# Tuning a nanobody against the thioesterase YciA

This site on the bacterial acyl-CoA thioester hydrolase YciA poses a mixed chemical problem. Its strands expose valines and other nonpolar groups, while charged and polar side chains sit close by. A binder has to cover the former without stranding the latter away from water and hydrogen-bond partners.

Target sequence: MTTQDAPQGELVLRTLAMPADTNANGDIFGGWLMSQMDMGGAILAKEIAQGRVVTVRVDGMTFLRPVAVGDVVCCYARCVKRGNTSVSINIEVWVKKVSSEPIGQRYKATEALFIYVAVDNDGKPRPLPQA

Starting nanobody: QVQLVESGGGLVQAGGSLRLSCAASGFTLGPAYLAWYRQAPGKEREWVAAIIIFNGITKYADSVKGRFTISRDNAKNTVYLQMNSLKPEDTAVYYCYVIDDDDYWGQGTQVTVSA

Predicted starting complex, target first:
Amino acid sequence: MTTQDAPQGELVLRTLAMPADTNANGDIFGGWLMSQMDMGGAILAKEIAQGRVVTVRVDGMTFLRPVAVGDVVCCYARCVKRGNTSVSINIEVWVKKVSSEPIGQRYKATEALFIYVAVDNDGKPRPLPQA
Amino acid sequence: QVQLVESGGGLVQAGGSLRLSCAASGFTLGPAYLAWYRQAPGKEREWVAAIIIFNGITKYADSVKGRFTISRDNAKNTVYLQMNSLKPEDTAVYYCYVIDDDDYWGQGTQVTVSA
Repeated sequence: MTTQDAPQGELVLRTLAMPADTNANGDIFGGWLMSQMDMGGAILAKEIAQGRVVTVRVDGMTFLRPVAVGDVVCCYARCVKRGNTSVSINIEVWVKKVSSEPIGQRYKATEALFIYVAVDNDGKPRPLPQA
Repeated sequence: QVQLVESGGGLVQAGGSLRLSCAASGFTLGPAYLAWYRQAPGKEREWVAAIIIFNGITKYADSVKGRFTISRDNAKNTVYLQMNSLKPEDTAVYYCYVIDDDDYWGQGTQVTVSA
């Protein structure tokens, strides 16, 4: 049993990792995992921006441990900076083992910083609402 | 400290071309979103073109589509705006705008298009 720090941030997305999300060797694809993180971060970013956002940067992506098919991917998001038109969201991915041993274990699988820009319908940056 | 330095402005006749450059330095994370805005006398600052660095997606205002091209030098922190088929209506001060973890503006470069 591995001692784990608690996740930091708000649970924004919970997804079951499926066989369709694997590469040719049956491993959960890192690109799929990044897509979950981007979607999860955008949920928080849209709440802060009160509207449309676009992803403009992913920084410091670290794949710490693999994700097994059938386990649950949990994205935790926290805002680490508000710019004039941008929000910086740290995303932690924690996995809950429900199909792989030991069942019930949680571990941190990956972490990255995502930067989102608030935009209007034309894609033009707009100021964030007052906090 | 973030610094944005525009260059390449000047006087050009209608139908001509100019290439603007924006040299960017001093970022904490590096530029993520780069754009050009312009402001004609007595008018509000207008968004012209943008590029998202990590995926290369570009966007343009309708008034400049097909005439202007935003691009980036892969080896440098420099963004370009190639302006072709220039019109007197393109006369403005052109500003570089960059987002890292916050937004930053350049001081501007004058473009004047004579009839």

Every structure here is a model, and every verdict on binding is computed, not measured. Numbering is sequential along each chain. Swaps are always in the nanobody, and each mutant is compared with the parent sequence, meaning the best design so far.

## D100N

D100, in CDR3, only grazes the target's R57 and I115. Predicted affinity is essentially unchanged, so the parent sequence stays. N100 hydrogen-bonds to target S86 through backbone, and the lost charge seems to matter little at this stage.

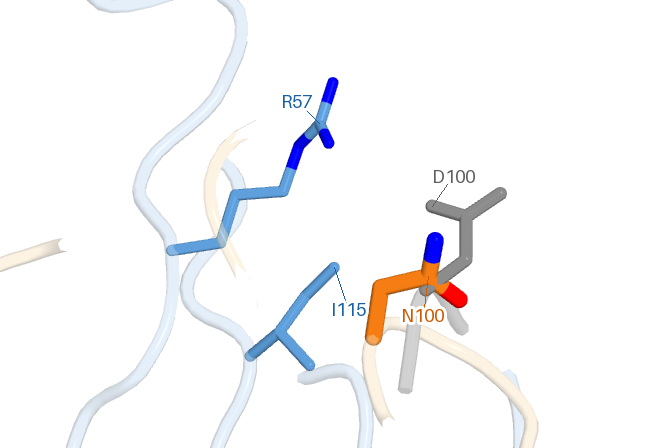
D100N near target R57 and I115, with the old side chain gray, the new one orange and target residues blue. The close-ups each come from a single predicted structure, whose polar contacts are dashed; a bond that most other predictions lack is treated as absent in the text.

## D103F

D103, also in CDR3, rests against target N84 and hydrogen-bonds to it. Predicted affinity falls sharply, and the mutant has no reliable docking. A phenyl ring cannot make that bond and probably suits this polar loop poorly.

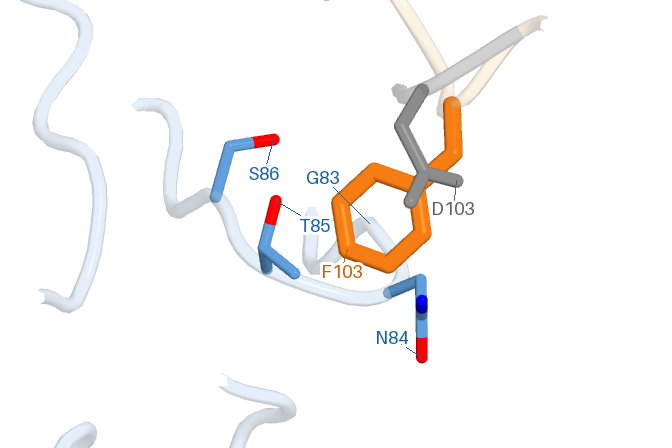
D103F laid onto the earlier pose, beside target G83, N84, T85 and S86.

## L29Y+Y33L+I52F+D103N

In CDR1, L29 contacts target R57, partly through a backbone hydrogen bond, and Y33 covers target V56 and P125. CDR2's I52 also meets V56, while D103 bonds to target N84. The combination is predicted to impair binding severely and is dropped. Without a trustworthy complex, no single swap can be blamed.

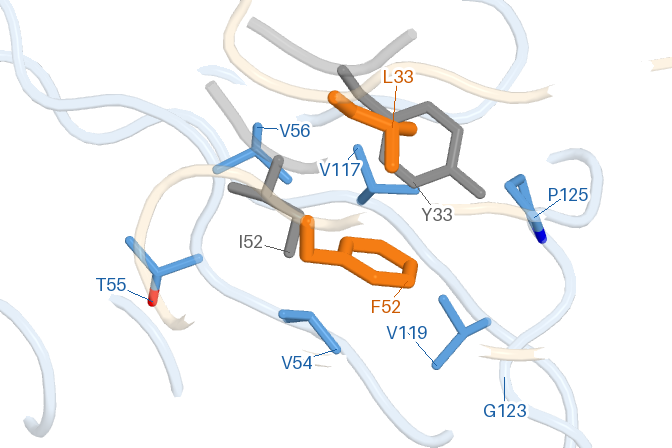
Y33L and I52F near target V54, V56, V117 and P125.

## L29D+Y97K

L29 lies against target R57, while CDR3's Y97 hydrogen-bonds to target T85 and leans on P125. Predicted affinity rises greatly, and this becomes the parent sequence.

The new residues hardly explain why: D29 sits near the like-charged target D59, and K97 only brushes T85. However, the nanobody's Y33, W47 and I99 gain packing on target V117, P125 and T85, respectively, so it may settle more snugly overall.

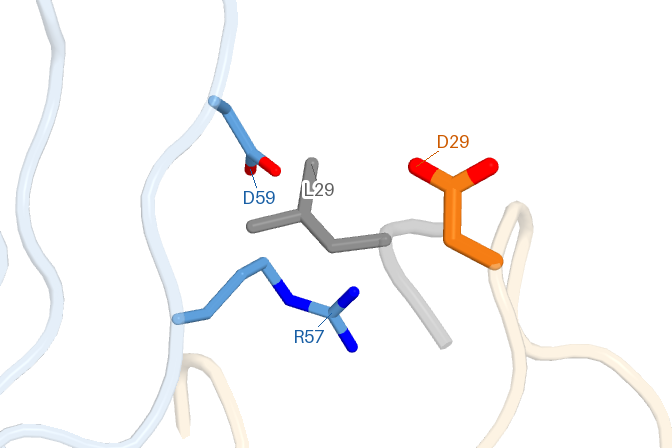
L29D near target R57 and D59, with the old binder laid onto the new pose.

## I52L+I99L

I52 now touches target V54 and V56, and CDR3's I99 sits against target T85, V117 and P125. The pair is predicted to be very harmful, yields no dependable pose and is discarded. Leucine is equally greasy but branches farther from the backbone, so shape probably matters at one or both positions.

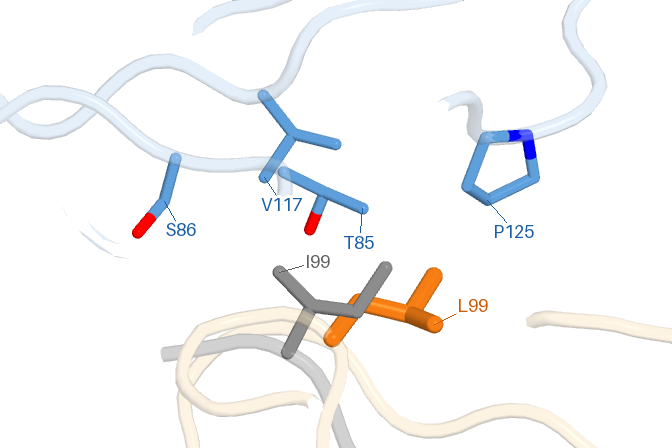
I99L beside target T85, S86, V117 and P125.

## D29L+A32P

D29 neighbors target D59, and A32, in CDR1, rests on target V56 and R57. Predicted affinity decreases, so the parent sequence stands. P32 keeps alanine's partners, but L29 finds no lasting contact. The nanobody also loses packing between Y33 and target V117, packing between I52 and target V56, and G30's backbone bond to target R57.

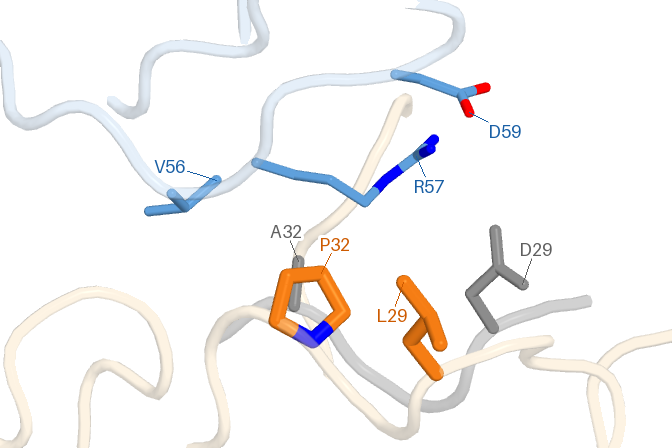
A32P and D29L near target V56, R57 and D59.

## A32P

Here only A32, against target V56 and R57, changes. The swap is predicted to improve binding and is carried forward.

P32 touches the same residues, while D29 leaves target D59 and G30 loses its bond to R57. Proline may stiffen CDR1 in a useful shape. The previous mutant differs only by L29, so aspartate is favored there, at least alongside P32.

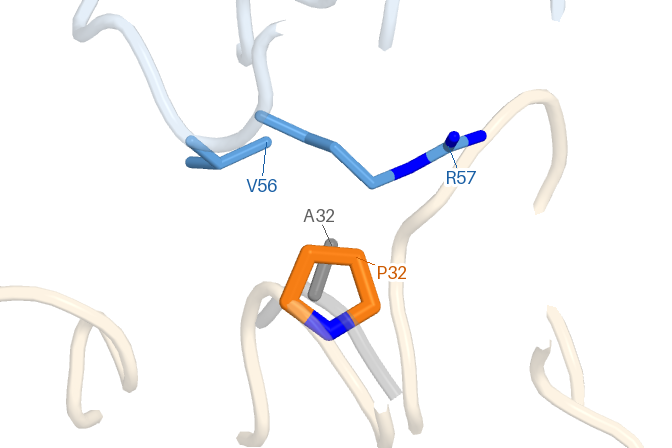
A32P against target V56 and R57.

## Y33F+F54I+K59Y+D101E

Y33 covers target V56, V117 and P125. In CDR2, F54 touches target V56 and K59 touches target G123. CDR3's D101 forms a salt bridge with target K81 and a backbone bond to S86. Predicted affinity increases, giving a new parent sequence.

F33 adds target V54 and V119, plausibly because a ring without a hydroxyl suits these valines. I54 makes only faint contact, while Y59 and framework W47 gain target D122. The longer E101 bridges to target R57 and packs against K81 and I115, and D102 takes over the K81 salt bridge. Any of the swaps could contribute.

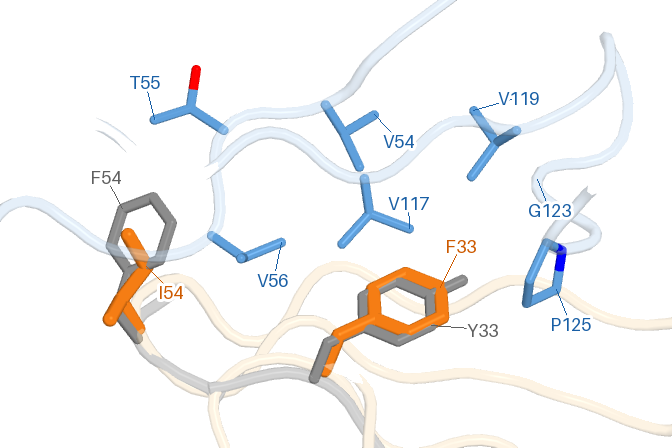
Y33F and F54I near target V54, T55, V56, V117, V119 and P125.

## I53A+I54M+Y59K+I99T

CDR2's I53 has no regular partner, and I54 skims target T55 and V56. Y59 lies on target D122 and G123, and I99 on T85, V117 and P125. Predicted affinity falls, and the mutant is set aside.

M54 packs more closely, but K59 keeps only G123, T99 keeps only V117, and F33 loses target V54 and V119. Thinner coverage is the likely cost.

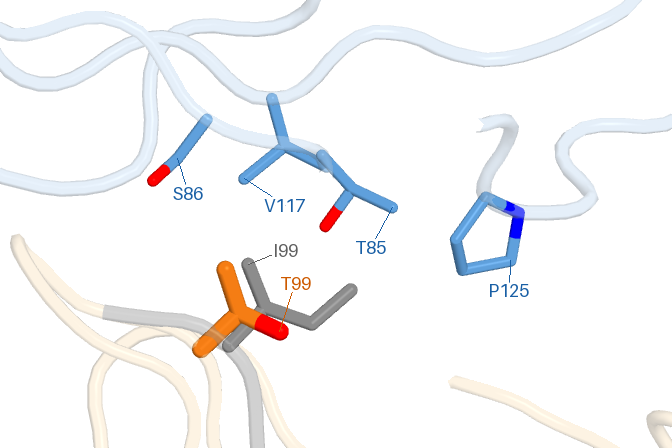
I99T beside target T85, S86, V117 and P125.

## F33D+I99L

F33 spans the target's valine patch and P125, and I99 shares V117 and P125 with it. Predicted affinity decreases drastically, with no credible docking, so neither swap is kept. Burying a carboxylate among valines should be expensive, though I99L may also contribute.

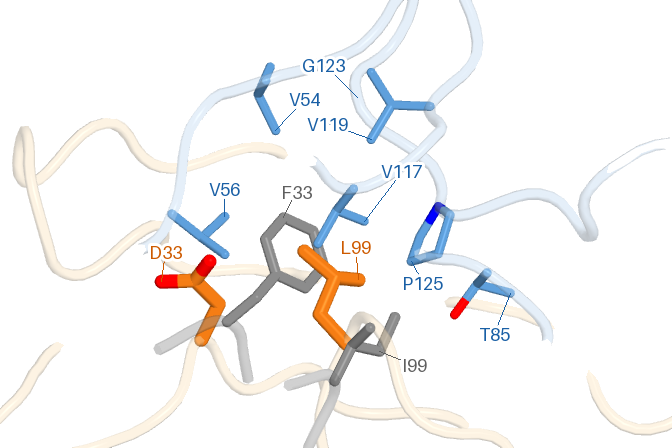
F33D and I99L laid onto the earlier pose, near target V54, V56, T85, V117 and P125.

## Y59L+I99M

Y59 covers target D122 and G123, while I99 reaches T85, V117 and P125. This mutant is predicted to impair binding and is not retained. L59 loses D122, M99 loses T85, and W47 slips off target D122 and G123. Hydrophobicity alone apparently cannot replace the original shapes.

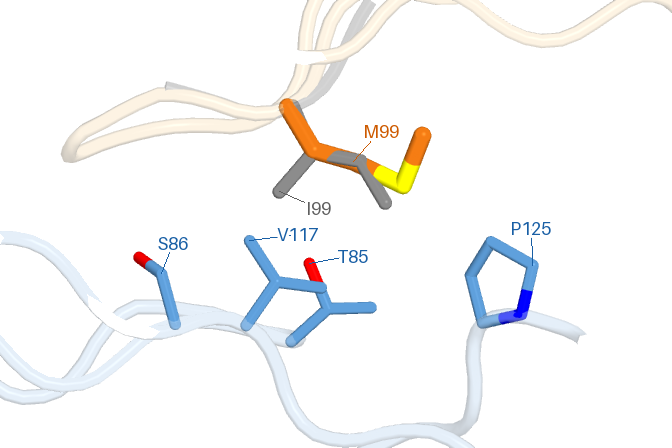
I99M beside target T85, S86, V117 and P125.

## F33L+D100E+D102S+D103M

F33 covers the target's valines. D100 now forms a salt bridge with target R57, D102 pairs with K81, and D103 hydrogen-bonds to N84 and T85. Predicted affinity falls steeply, and the parent sequence remains. No convincing complex emerges, perhaps because the aromatic ring and polar CDR3 contacts are disturbed together.

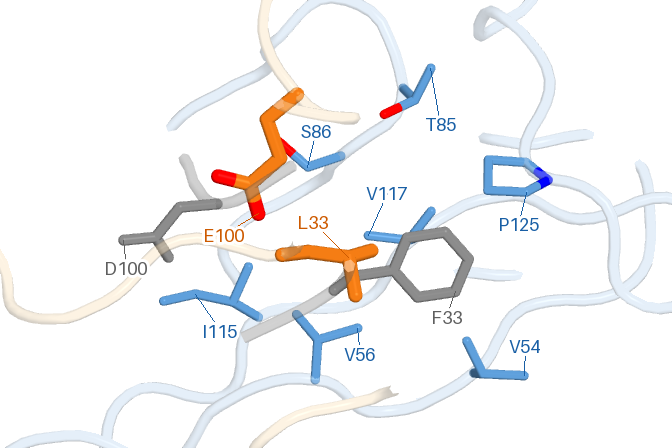
F33L and D100E near target V54, V56, S86, I115 and V117.

## E101Q

E101 bridges to target R57, lies along K81 and I115, and bonds to S86 through backbone. The swap is predicted to be harmless but brings no clear gain, so E101 stays. Q101 preserves the packing and backbone bond, trading the salt bridge for a hydrogen bond to target S88. The charge seems dispensable, perhaps because D100 also pairs with R57.

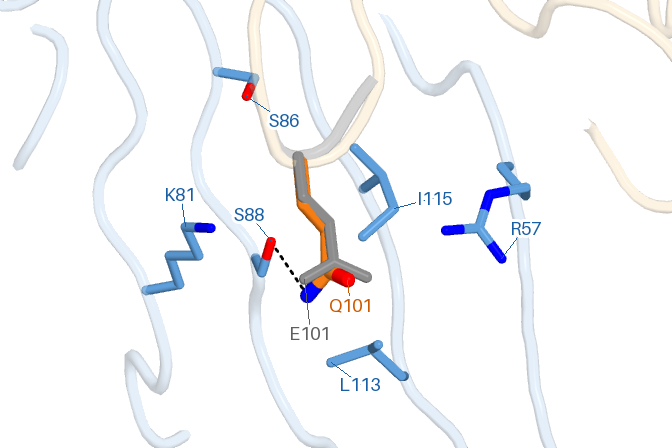
E101Q among target R57, K81, S86, S88 and I115.

## A50P

A50, in CDR2, just reaches target G123. Proline is predicted to be strongly harmful and is rejected. Its own contact is equally faint, but W47 loses target D122 and G123, and I52 loses target V56. Y59 gains a hydrogen bond to target R52. Proline probably distorts the strand supporting these nanobody residues.

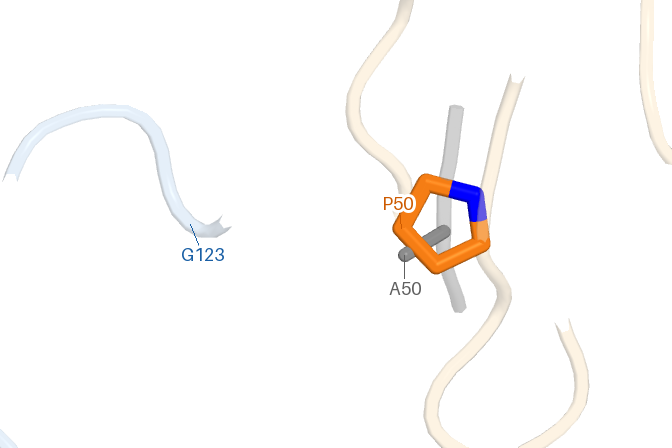
A50P near target G123.

## P32L+D100Y

P32 rests on target V56 and R57, while D100 bridges to R57 and bonds to target S86 through backbone. Predicted affinity decreases greatly, leaving the parent sequence in place.

L32 adds target I115, but Y100 merely brushes S86. Although D29 picks up a salt bridge with R57, both D100's and E101's are gone. The bulkier residues may displace CDR3.

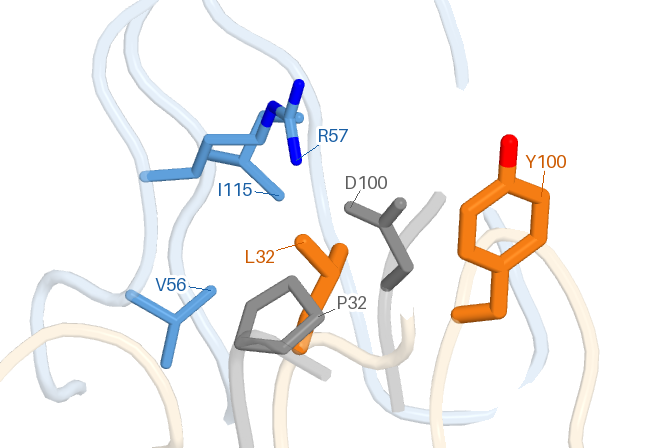
P32L and D100Y near target V56, R57 and I115.

## F33I+Y59W+I99P+D102N

F33 and I99 cover the target's nonpolar patch, Y59 meets target D122 and G123, and D102 pairs with K81. Together the swaps are predicted to impair binding badly, and none is adopted. The docking is too uncertain to interpret, though proline could plausibly reshape CDR3.

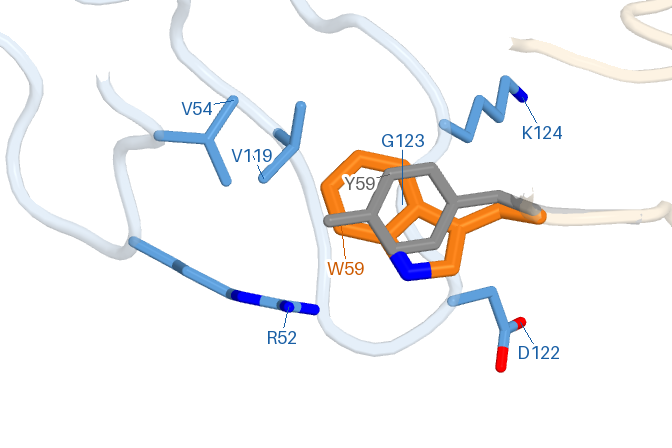
Y59W laid onto the earlier pose, near target R52, D122, G123 and K124.

## D102W

D102 forms a salt bridge with target K81. Predicted affinity falls a long way, so aspartate stays. W102 packs against K81 and E101 picks up the salt bridge, while F33 loses target V119. A bulky neutral ring seems a poor substitute for a compact acid here.

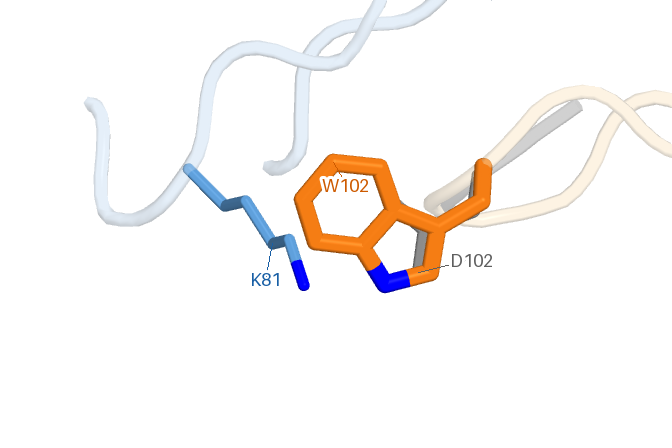
D102W beside target K81.

## The resulting nanobody

The best design carries L29D+A32P+Y33F+F54I+K59Y+Y97K+D101E. Its predicted affinity is far above the starting design's, and its interface is modelled with confidence.

Final sequence: QVQLVESGGGLVQAGGSLRLSCAASGFTDGPPFLAWYRQAPGKEREWVAAIIIINGITYYADSVKGRFTISRDNAKNTVYLQMNSLKPEDTAVYYCKVIDEDDYWGQGTQVTVSA

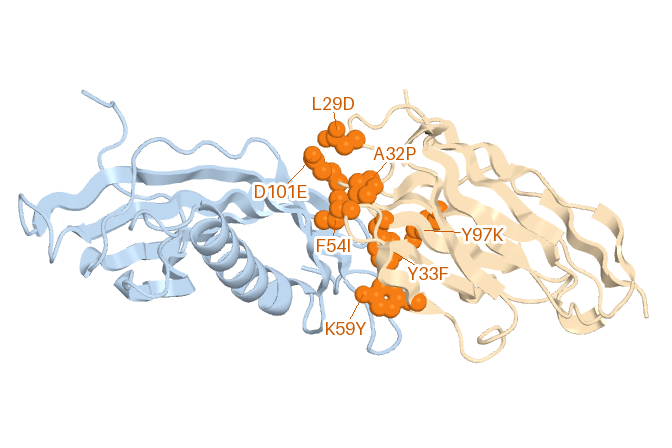
The whole final complex, with the target pale blue, the binder pale orange and side chains that differ from the start as orange spheres.

## What this target wants

The predictions favor close nonpolar coverage of target V54, V56, V117, V119 and P125, supplied by the nanobody's P32, aromatic F33, and β-branched I52 and I99. Aromatic W47 and Y59 cover the target loop from D122 to P125. Every mutant that replaces F33, I52, Y59 or I99 fares worse, although always with other swaps present.

Along the polar edge, the predictions favor small acids in CDR3: D100 facing target R57, D102 facing K81, and D103 facing N84 and T85. Position 101 accepts glutamate or glutamine, and D100 tolerates asparagine in the starting design. Aspartate is preferred over leucine at nanobody position 29, despite lacking a steady contact.

The clearest things to avoid, according to the models, are large aromatics at nanobody positions 102 and 103 and proline at position 50.